Engineer: This site on a Bacteroidota 5' nucleotidase of the NT5C type mixes exposed hydrophobic side chains with charged ones, including a cluster of aspartates. How does a minibinder cover the greasy parts without stranding polar groups away from water?

The target is: MKEKPILHIDMDDTILHYTPAIEEALRHNLEIKYPQSQIDFYRNLMPIQGAIVTIKEIEEYGYDIYILSCPSPLNPHSYTEKRIWIEEHLGTDYIEKLILTMNKGLVKGDYLVDDWTEGRGQENFEGELLHYGSVKFPNWNTISDYLKSKIKSSTY

The starting binder is: MSEFEEELLELAIKVVKSPSPEESERLMEEFREKNKKILEDPKDGSALALFNRVILKALMARYFR

A model of the two together, with the target as the first chain:
Amino acid sequence: MKEKPILHIDMDDTILHYTPAIEEALRHNLEIKYPQSQIDFYRNLMPIQGAIVTIKEIEEYGYDIYILSCPSPLNPHSYTEKRIWIEEHLGTDYIEKLILTMNKGLVKGDYLVDDWTEGRGQENFEGELLHYGSVKFPNWNTISDYLKSKIKSSTY
Amino acid sequence: MSEFEEELLELAIKVVKSPSPEESERLMEEFREKNKKILEDPKDGSALALFNRVILKALMARYFR
Repeated sequence: MKEKPILHIDMDDTILHYTPAIEEALRHNLEIKYPQSQIDFYRNLMPIQGAIVTIKEIEEYGYDIYILSCPSPLNPHSYTEKRIWIEEHLGTDYIEKLILTMNKGLVKGDYLVDDWTEGRGQENFEGELLHYGSVKFPNWNTISDYLKSKIKSSTY
Repeated sequence: MSEFEEELLELAIKVVKSPSPEESERLMEEFREKNKKILEDPKDGSALALFNRVILKALMARYFR
């Protein structure tokens, strides 16, 4: 039986709103010392609309999905808070699907959805990078359509 | 919040959303030129100090998330 293709999905500004949370924090207190360093910052990040539903749809296409994220070097709580976030928003089935690393290039997989193309090892990922927020992949609908087409075209 | 602080906040947000370091530098230089009088006031360095602190926060948010 053919193994499922492996899809890695980034967190910050890919499935949740990191940048809007930074903006809100700065609007509330311009002098805040690094909004992302605050306790509960990562736990309270809001899902990007449609991301969670679309991830579940992509799983039904036949992908083995992991969440591949870099914890914040400015926040030791980000490790635990990202784990909590996964459980609260993706559910208990995803508790064992979280990979935390500072170097995404060390992780094998067939696809990576990420809003960065480099800087945390993305430039060394050996599978196909789907640049979230680019002209080609501006939203989750375009990611989903692409991934659906790739799994259908690989049938024998 | 003063008019200067409001403009600085909007710059910080643009830097946080910036697609590249080159765009961030362009935005900061545009702001410096527009606000040259207050930033280069020889009798009051508080605006320049605030500018430097806020821009550091924006850059850290953009690149050390």

Analyst: The binder's first helix lies against the target helix bearing I22, E23, L26 and R27. Its third helix follows the target loop from L30 to Y34, and its last residue, R65, reaches the aspartates. Every structure and outcome here is computed, so effects on binding are predictions and not laboratory results.

Engineer: Taking the starting design as the parent, what does L9N/A12P/K57Y do?

Analyst: The modelled interface deteriorates sharply, and the binder cannot be placed reliably. In the parent's first helix, L9 rests on target L26, R27 and L30, and A12 grazes L26, while K57 in the third lies against E31 and I32. Lost hydrophobic cover or a proline-distorted helix could be responsible, but the mutations cannot be separated.

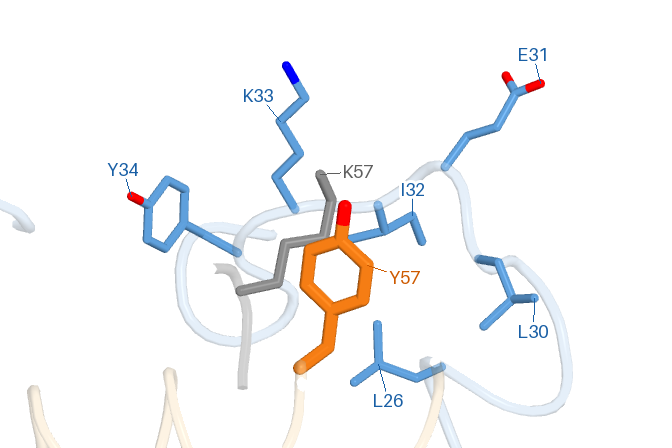
K57Y is shown near target E31, I32 and Y34, with the old side chain gray, the new one orange and target residues blue. Throughout, dashed lines are the polar contacts of just the one model drawn; the text goes by what most predictions agree on, which may be fewer bonds.

Engineer: What about L9Y/A61S/R65F?

Analyst: The modelled interface deteriorates severely, with no dependable docking. Besides changing L9, this puts a hydroxyl where binder A61 meets target I22. It also removes the charge with which R65 pairs with target D10, D13 and D115. Any of these might contribute.

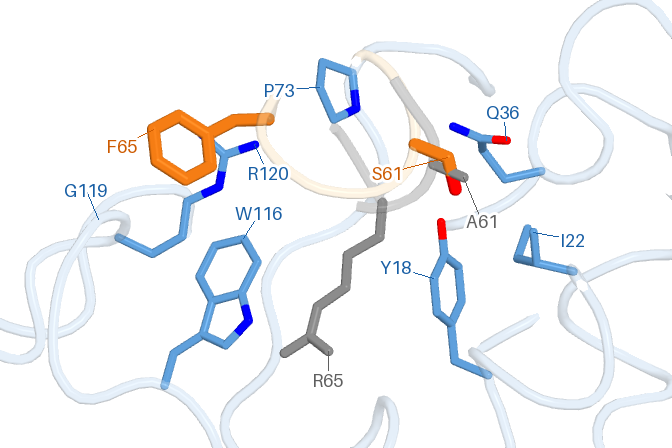
R65F and A61S, laid onto the parent's pose, appear with target Y18, I22 and W116.

Engineer: And A61P alone?

Analyst: That is enough for the modelled interface to deteriorate drastically, leaving the placement uncertain. A61, late in the third helix, touches target I22 and hydrogen bonds through its backbone to Y18. Proline lacks an amide hydrogen and constrains the chain, so it probably disturbs this close fit.

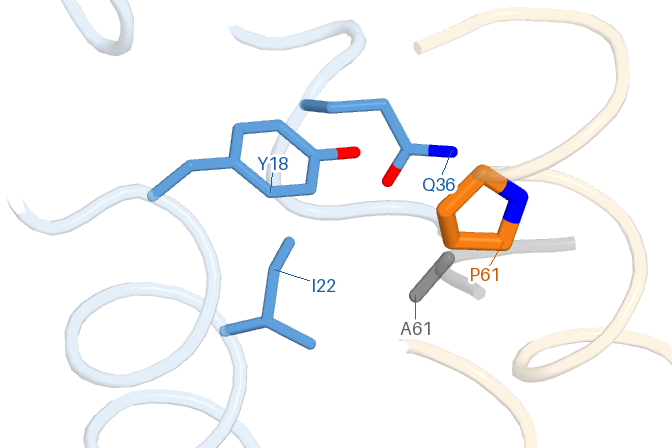
A61P is shown beside target Y18, I22 and Q36.

Engineer: What happens with K57N?

Analyst: The modelled interface improves, and this variant becomes the parent. Where lysine lay against target E31 and I32, asparagine hydrogen bonds to the backbone of I32 and Y34 and nestles against Y34. Its short amide can both donate and accept hydrogen bonds, which seems to suit the loop's exposed backbone. Binder V16 loses its contact with target T19 along the way.

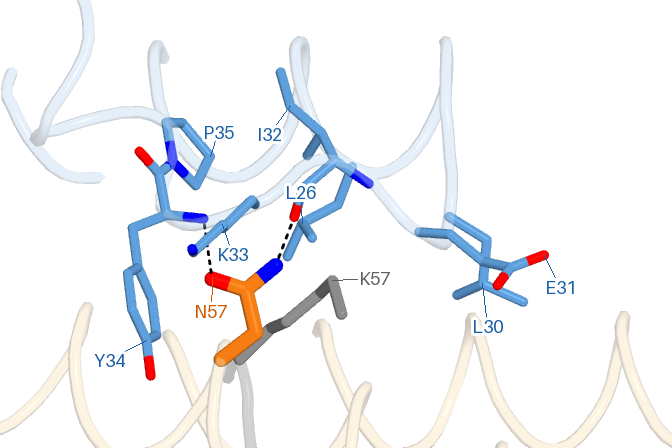
K57N is shown along the target loop containing I32, K33 and Y34.

Engineer: How does I13L fare in the first helix?

Analyst: The modelled interface holds level, so the parent stays. Leucine keeps isoleucine's contacts with target E23 and L26 but leaves R27, and binder E10 loses its salt bridge to R27. Either hydrophobic shape appears adequate here.

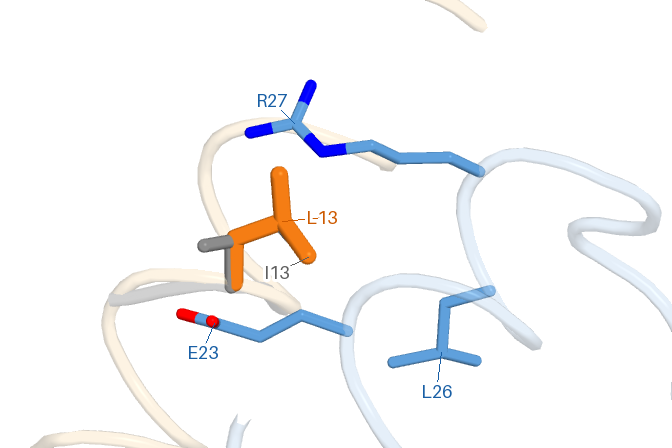
I13L faces target E23, L26 and R27.

Engineer: What comes of E5Q/E10P/F64D?

Analyst: A large deterioration of the modelled interface. In the tail, aspartate gains hydrogen bonds to target Q36 and S72, which F64 only brushed. In the first helix, however, position 5 loses its light touch on target L30, and position 10 its salt bridge to R27. Binder N57 and M60 also lose packing against Y34 and L74, respectively. Because the E10 bridge disappeared harmlessly with I13L, helix distortion by proline is a likelier cause than that loss, though no mutation is isolated.

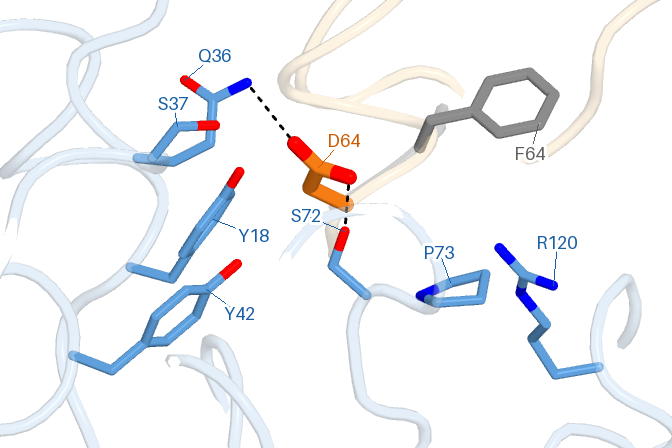
F64D is shown among target Q36, Y42 and S72.

Engineer: What does A61V do?

Analyst: The modelled interface deteriorates badly. Valine retains alanine's contacts with target Y18 and I22, but binder N57 loses its hydrogen bond to the Y34 backbone, and M60 its backbone bond to Q36. The branched side chain may wedge the helix away from the loop. Together with A61P, this suggests a need for a small, helix-friendly residue.

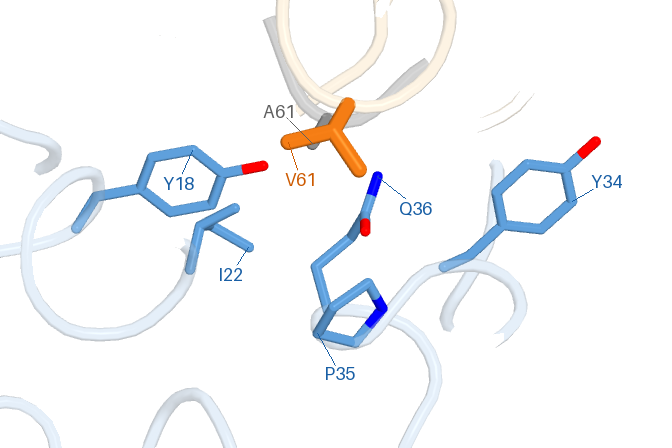
A61V is shown with target Y18, I22, Y34 and Q36.

Engineer: And N57E?

Analyst: Here the modelled interface deteriorates. Glutamate lies against target K33 and Y34 and keeps a hydrogen bond to the Y34 backbone, but the bond to I32 goes. A carboxylate normally cannot donate hydrogen bonds, so it probably matches this loop less fully than the amide. Added contacts from binder V16 and K17 do not compensate.

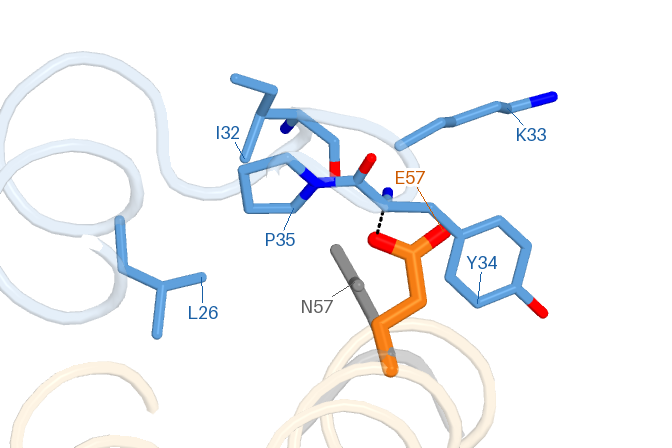
N57E sits beside target I32, K33 and Y34.

Engineer: What about E5Y, near the start of the first helix?

Analyst: The modelled interface is essentially unchanged. Tyrosine settles onto target L30, which glutamate only skimmed, and binder L8 joins it. Extra cover at this edge apparently adds little, and the mutation is not kept.

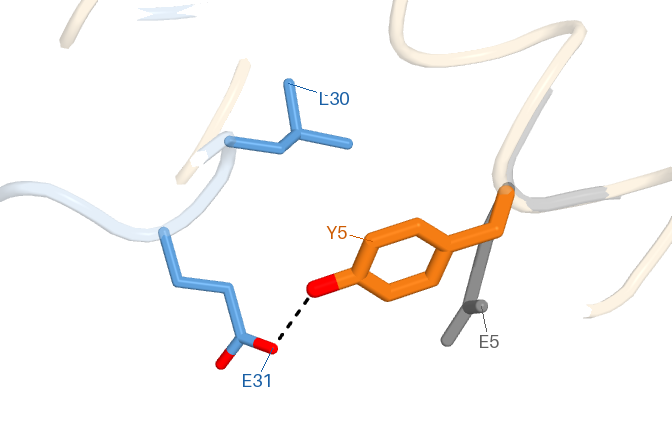
E5Y is shown near target L30 and E31.

Engineer: How does the tail respond to R65T?

Analyst: The modelled interface deteriorates steeply. Arginine forms salt bridges with target D10, D13 and D115, hydrogen bonds to the D12 backbone and lies against Y18 and W116. Threonine merely grazes L74. It evidently lacks the reach and positive charge to occupy the acidic pocket.

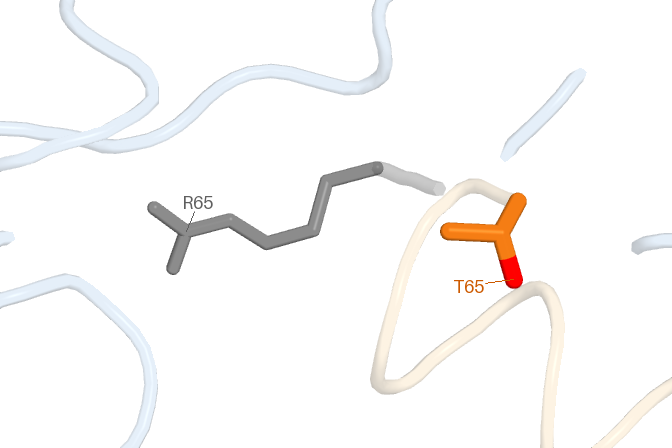
R65T is shown with the old binder laid onto the new pose and no target residue near enough to draw.

Engineer: What is the result of I13L/K17R/R53Y?

Analyst: The modelled interface improves, making this the new parent. In the first helix, L13 covers target E23, L26 and R27 as isoleucine did, while R17 keeps lysine's salt bridge to E23 and adds packing against T19 and E23. In the third, Y53 trades arginine's salt bridge with E31 for a hydrogen bond to its backbone and packing along E31 and K33. The gain comes despite binder E10 losing its bridge and E5 approaching the like-charged target E31. I13L alone was neutral, which hints at the other mutations or the combination, but none can take sole credit.

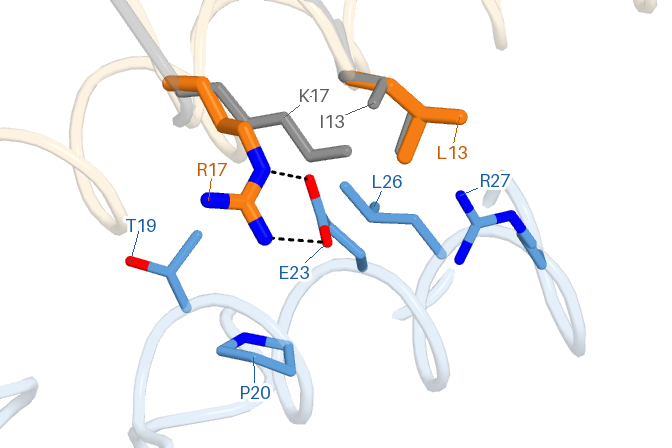
I13L and K17R are shown against target T19, E23, L26 and R27.

Engineer: What does V54H do in the third helix?

Analyst: It makes the modelled interface deteriorate heavily. Histidine still touches target L30, as valine did, and adds a hydrogen bond to its backbone. Yet binder E5 comes off L30, and L50 off E31. The larger, more polar ring may disrupt the packing around this leucine.

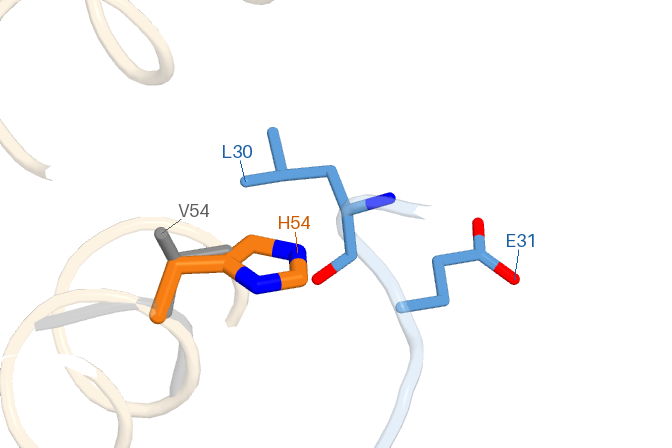
V54H is shown next to target L30 and E31.

Engineer: And L56R, on the same helix?

Analyst: The modelled interface shows no real change. Arginine hydrogen bonds to target Y34, which leucine scarcely reached, but binder N57 loses its bond to that residue's backbone. The two may cancel, and the parent stands.

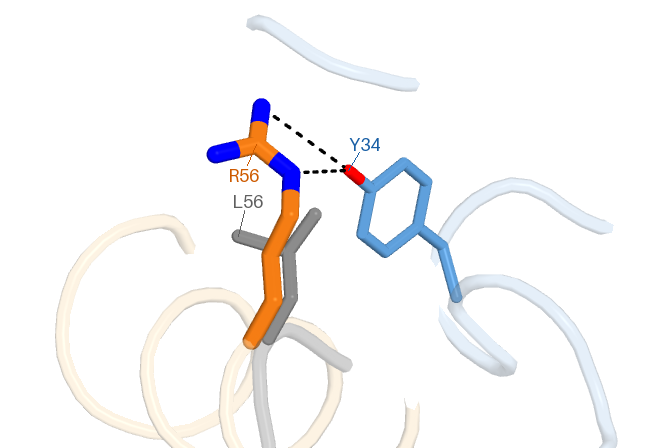
L56R is shown beside target Y34.

Engineer: What happens with R17E/M60L/A61K?

Analyst: The modelled interface deteriorates greatly, and no trustworthy pose emerges. R17E reverses the charge facing target E23, M60L reshapes the side chain resting on Y34 and L74, and A61K puts a long, charged residue beside I22. Crowding at 61 would fit the valine result, but charge repulsion could also contribute.

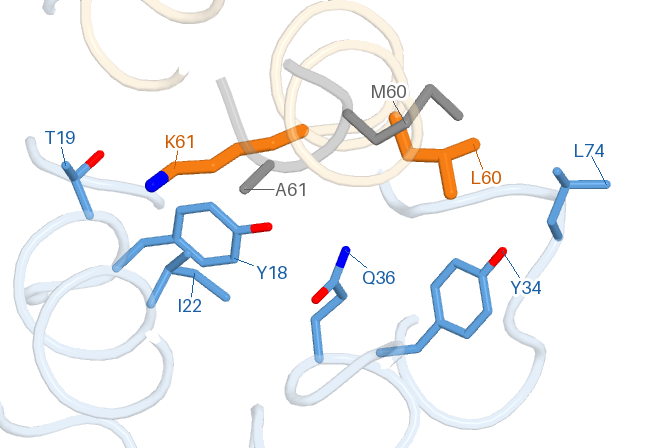
A61K and M60L appear with target Y18, I22, Y34 and L74.

Engineer: How about L50T/N57L/R65F?

Analyst: Again the modelled interface deteriorates sharply, without a credible binding position. Threonine shortens the third-helix residue that lay on target E31, leucine cannot reproduce the side-chain hydrogen bond from N57 to the Y34 backbone, and phenylalanine offers the aspartates no charge. Given R65T, losing arginine might suffice, though the individual costs are unknown.

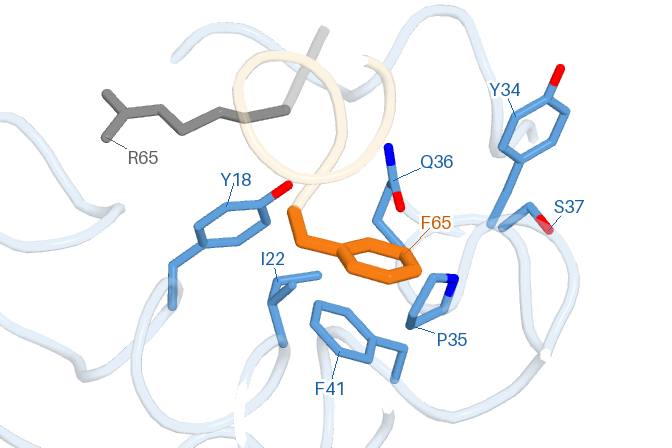
R65F, laid onto the parent's pose, is shown near target Y18, I22, Y34 and Q36.

Engineer: And R65E by itself?

Analyst: The deterioration of the modelled interface is large. Glutamate keeps a backbone hydrogen bond to target Y42, but loses arginine's salt bridges and sits near the negative D12. Binder M60 and F64 also lose their backbone bonds to Q36. Every replacement of R65 removes its positive charge, and this one probably adds repulsion.

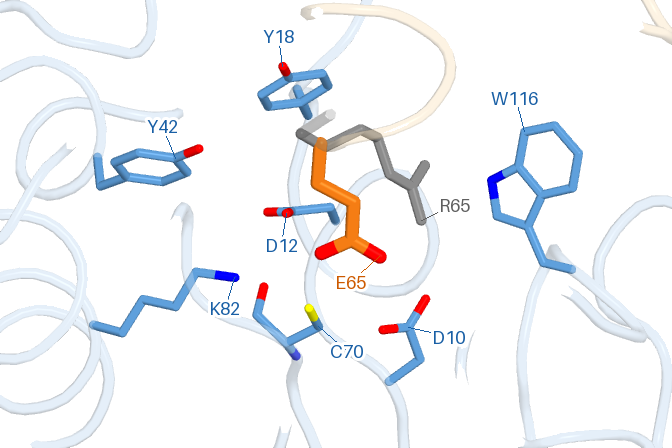
R65E is shown among target D10, D12, Y42 and W116.

Engineer: What does M60A do?

Analyst: The modelled interface stays about the same, and the mutation is not carried forward. Alanine gives up methionine's contact with target L74 but still touches Y34 and keeps the backbone hydrogen bond to Q36. The long side chain seems dispensable.

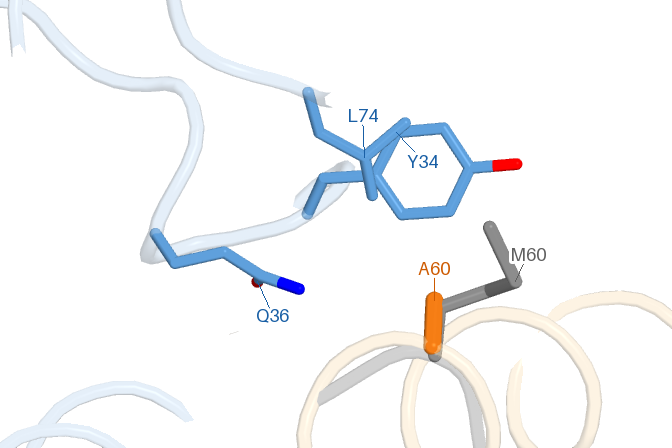
M60A is shown with target Y34, Q36 and L74.

Engineer: What about F64M in the tail?

Analyst: It leaves the modelled interface much as it was. Methionine preserves the backbone hydrogen bond to target Q36 and adds packing against P73 and L74. The ring appears unnecessary, but the extra contact brings no clear gain, so F64 stays.

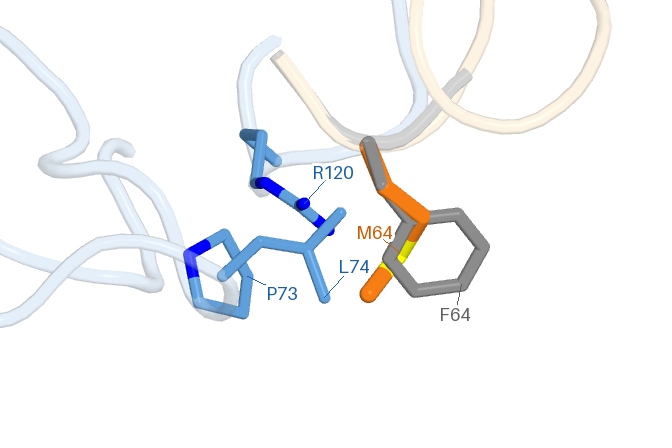
F64M is shown near target P73, L74 and R120.

Engineer: And E6Q?

Analyst: The modelled interface neither improves nor deteriorates appreciably. This first-helix position makes no lasting contact with the target as glutamate or glutamine, which probably explains why its charge matters little. The parent is retained.

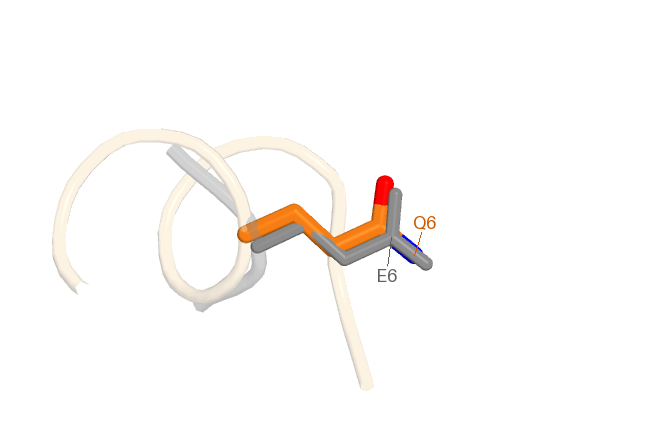
E6Q is shown with no target residue close enough to draw.

Engineer: Which design comes out best overall?

Analyst: The one carrying I13L/K17R/R53Y/K57N. Its modelled interface is greatly improved over the start and is predicted with confidence.

Its sequence is: MSEFEEELLELALKVVRSPSPEESERLMEEFREKNKKILEDPKDGSALALFNYVILNALMARYFR

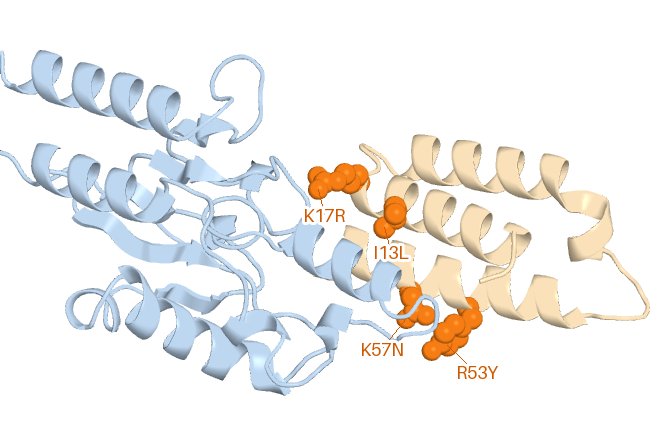
The whole final complex shows the target in pale blue, the binder in pale orange and the side chains that differ from the start as orange spheres.

Engineer: So what does this target want from a binder?

Analyst: The predictions favor arginine at binder position 65, reaching target D10, D13 and D115, and alanine at 61, close against Y18 and I22. Along the target loop, they favor a compact hydrophobic residue at 54 against L30 and a short amide at 57 to meet the backbone around Y34. The best design also has hydrophobic residues at 9 and 13 over target L26, arginine at 17 facing E23, and tyrosine at 53 along E31 and K33, although their separate contributions are unresolved. Positions 5, 6, 56, 60 and 64 each tolerate the single substitution tried.

The predictions argue against neutral or acidic residues at 65, branching or proline at 61, histidine at 54 and glutamate at 57. Prolines in the first helix are suspect too, though they appear only alongside other mutations. An added hydrogen bond is not expected to help binding if it costs the neighboring residues their fit.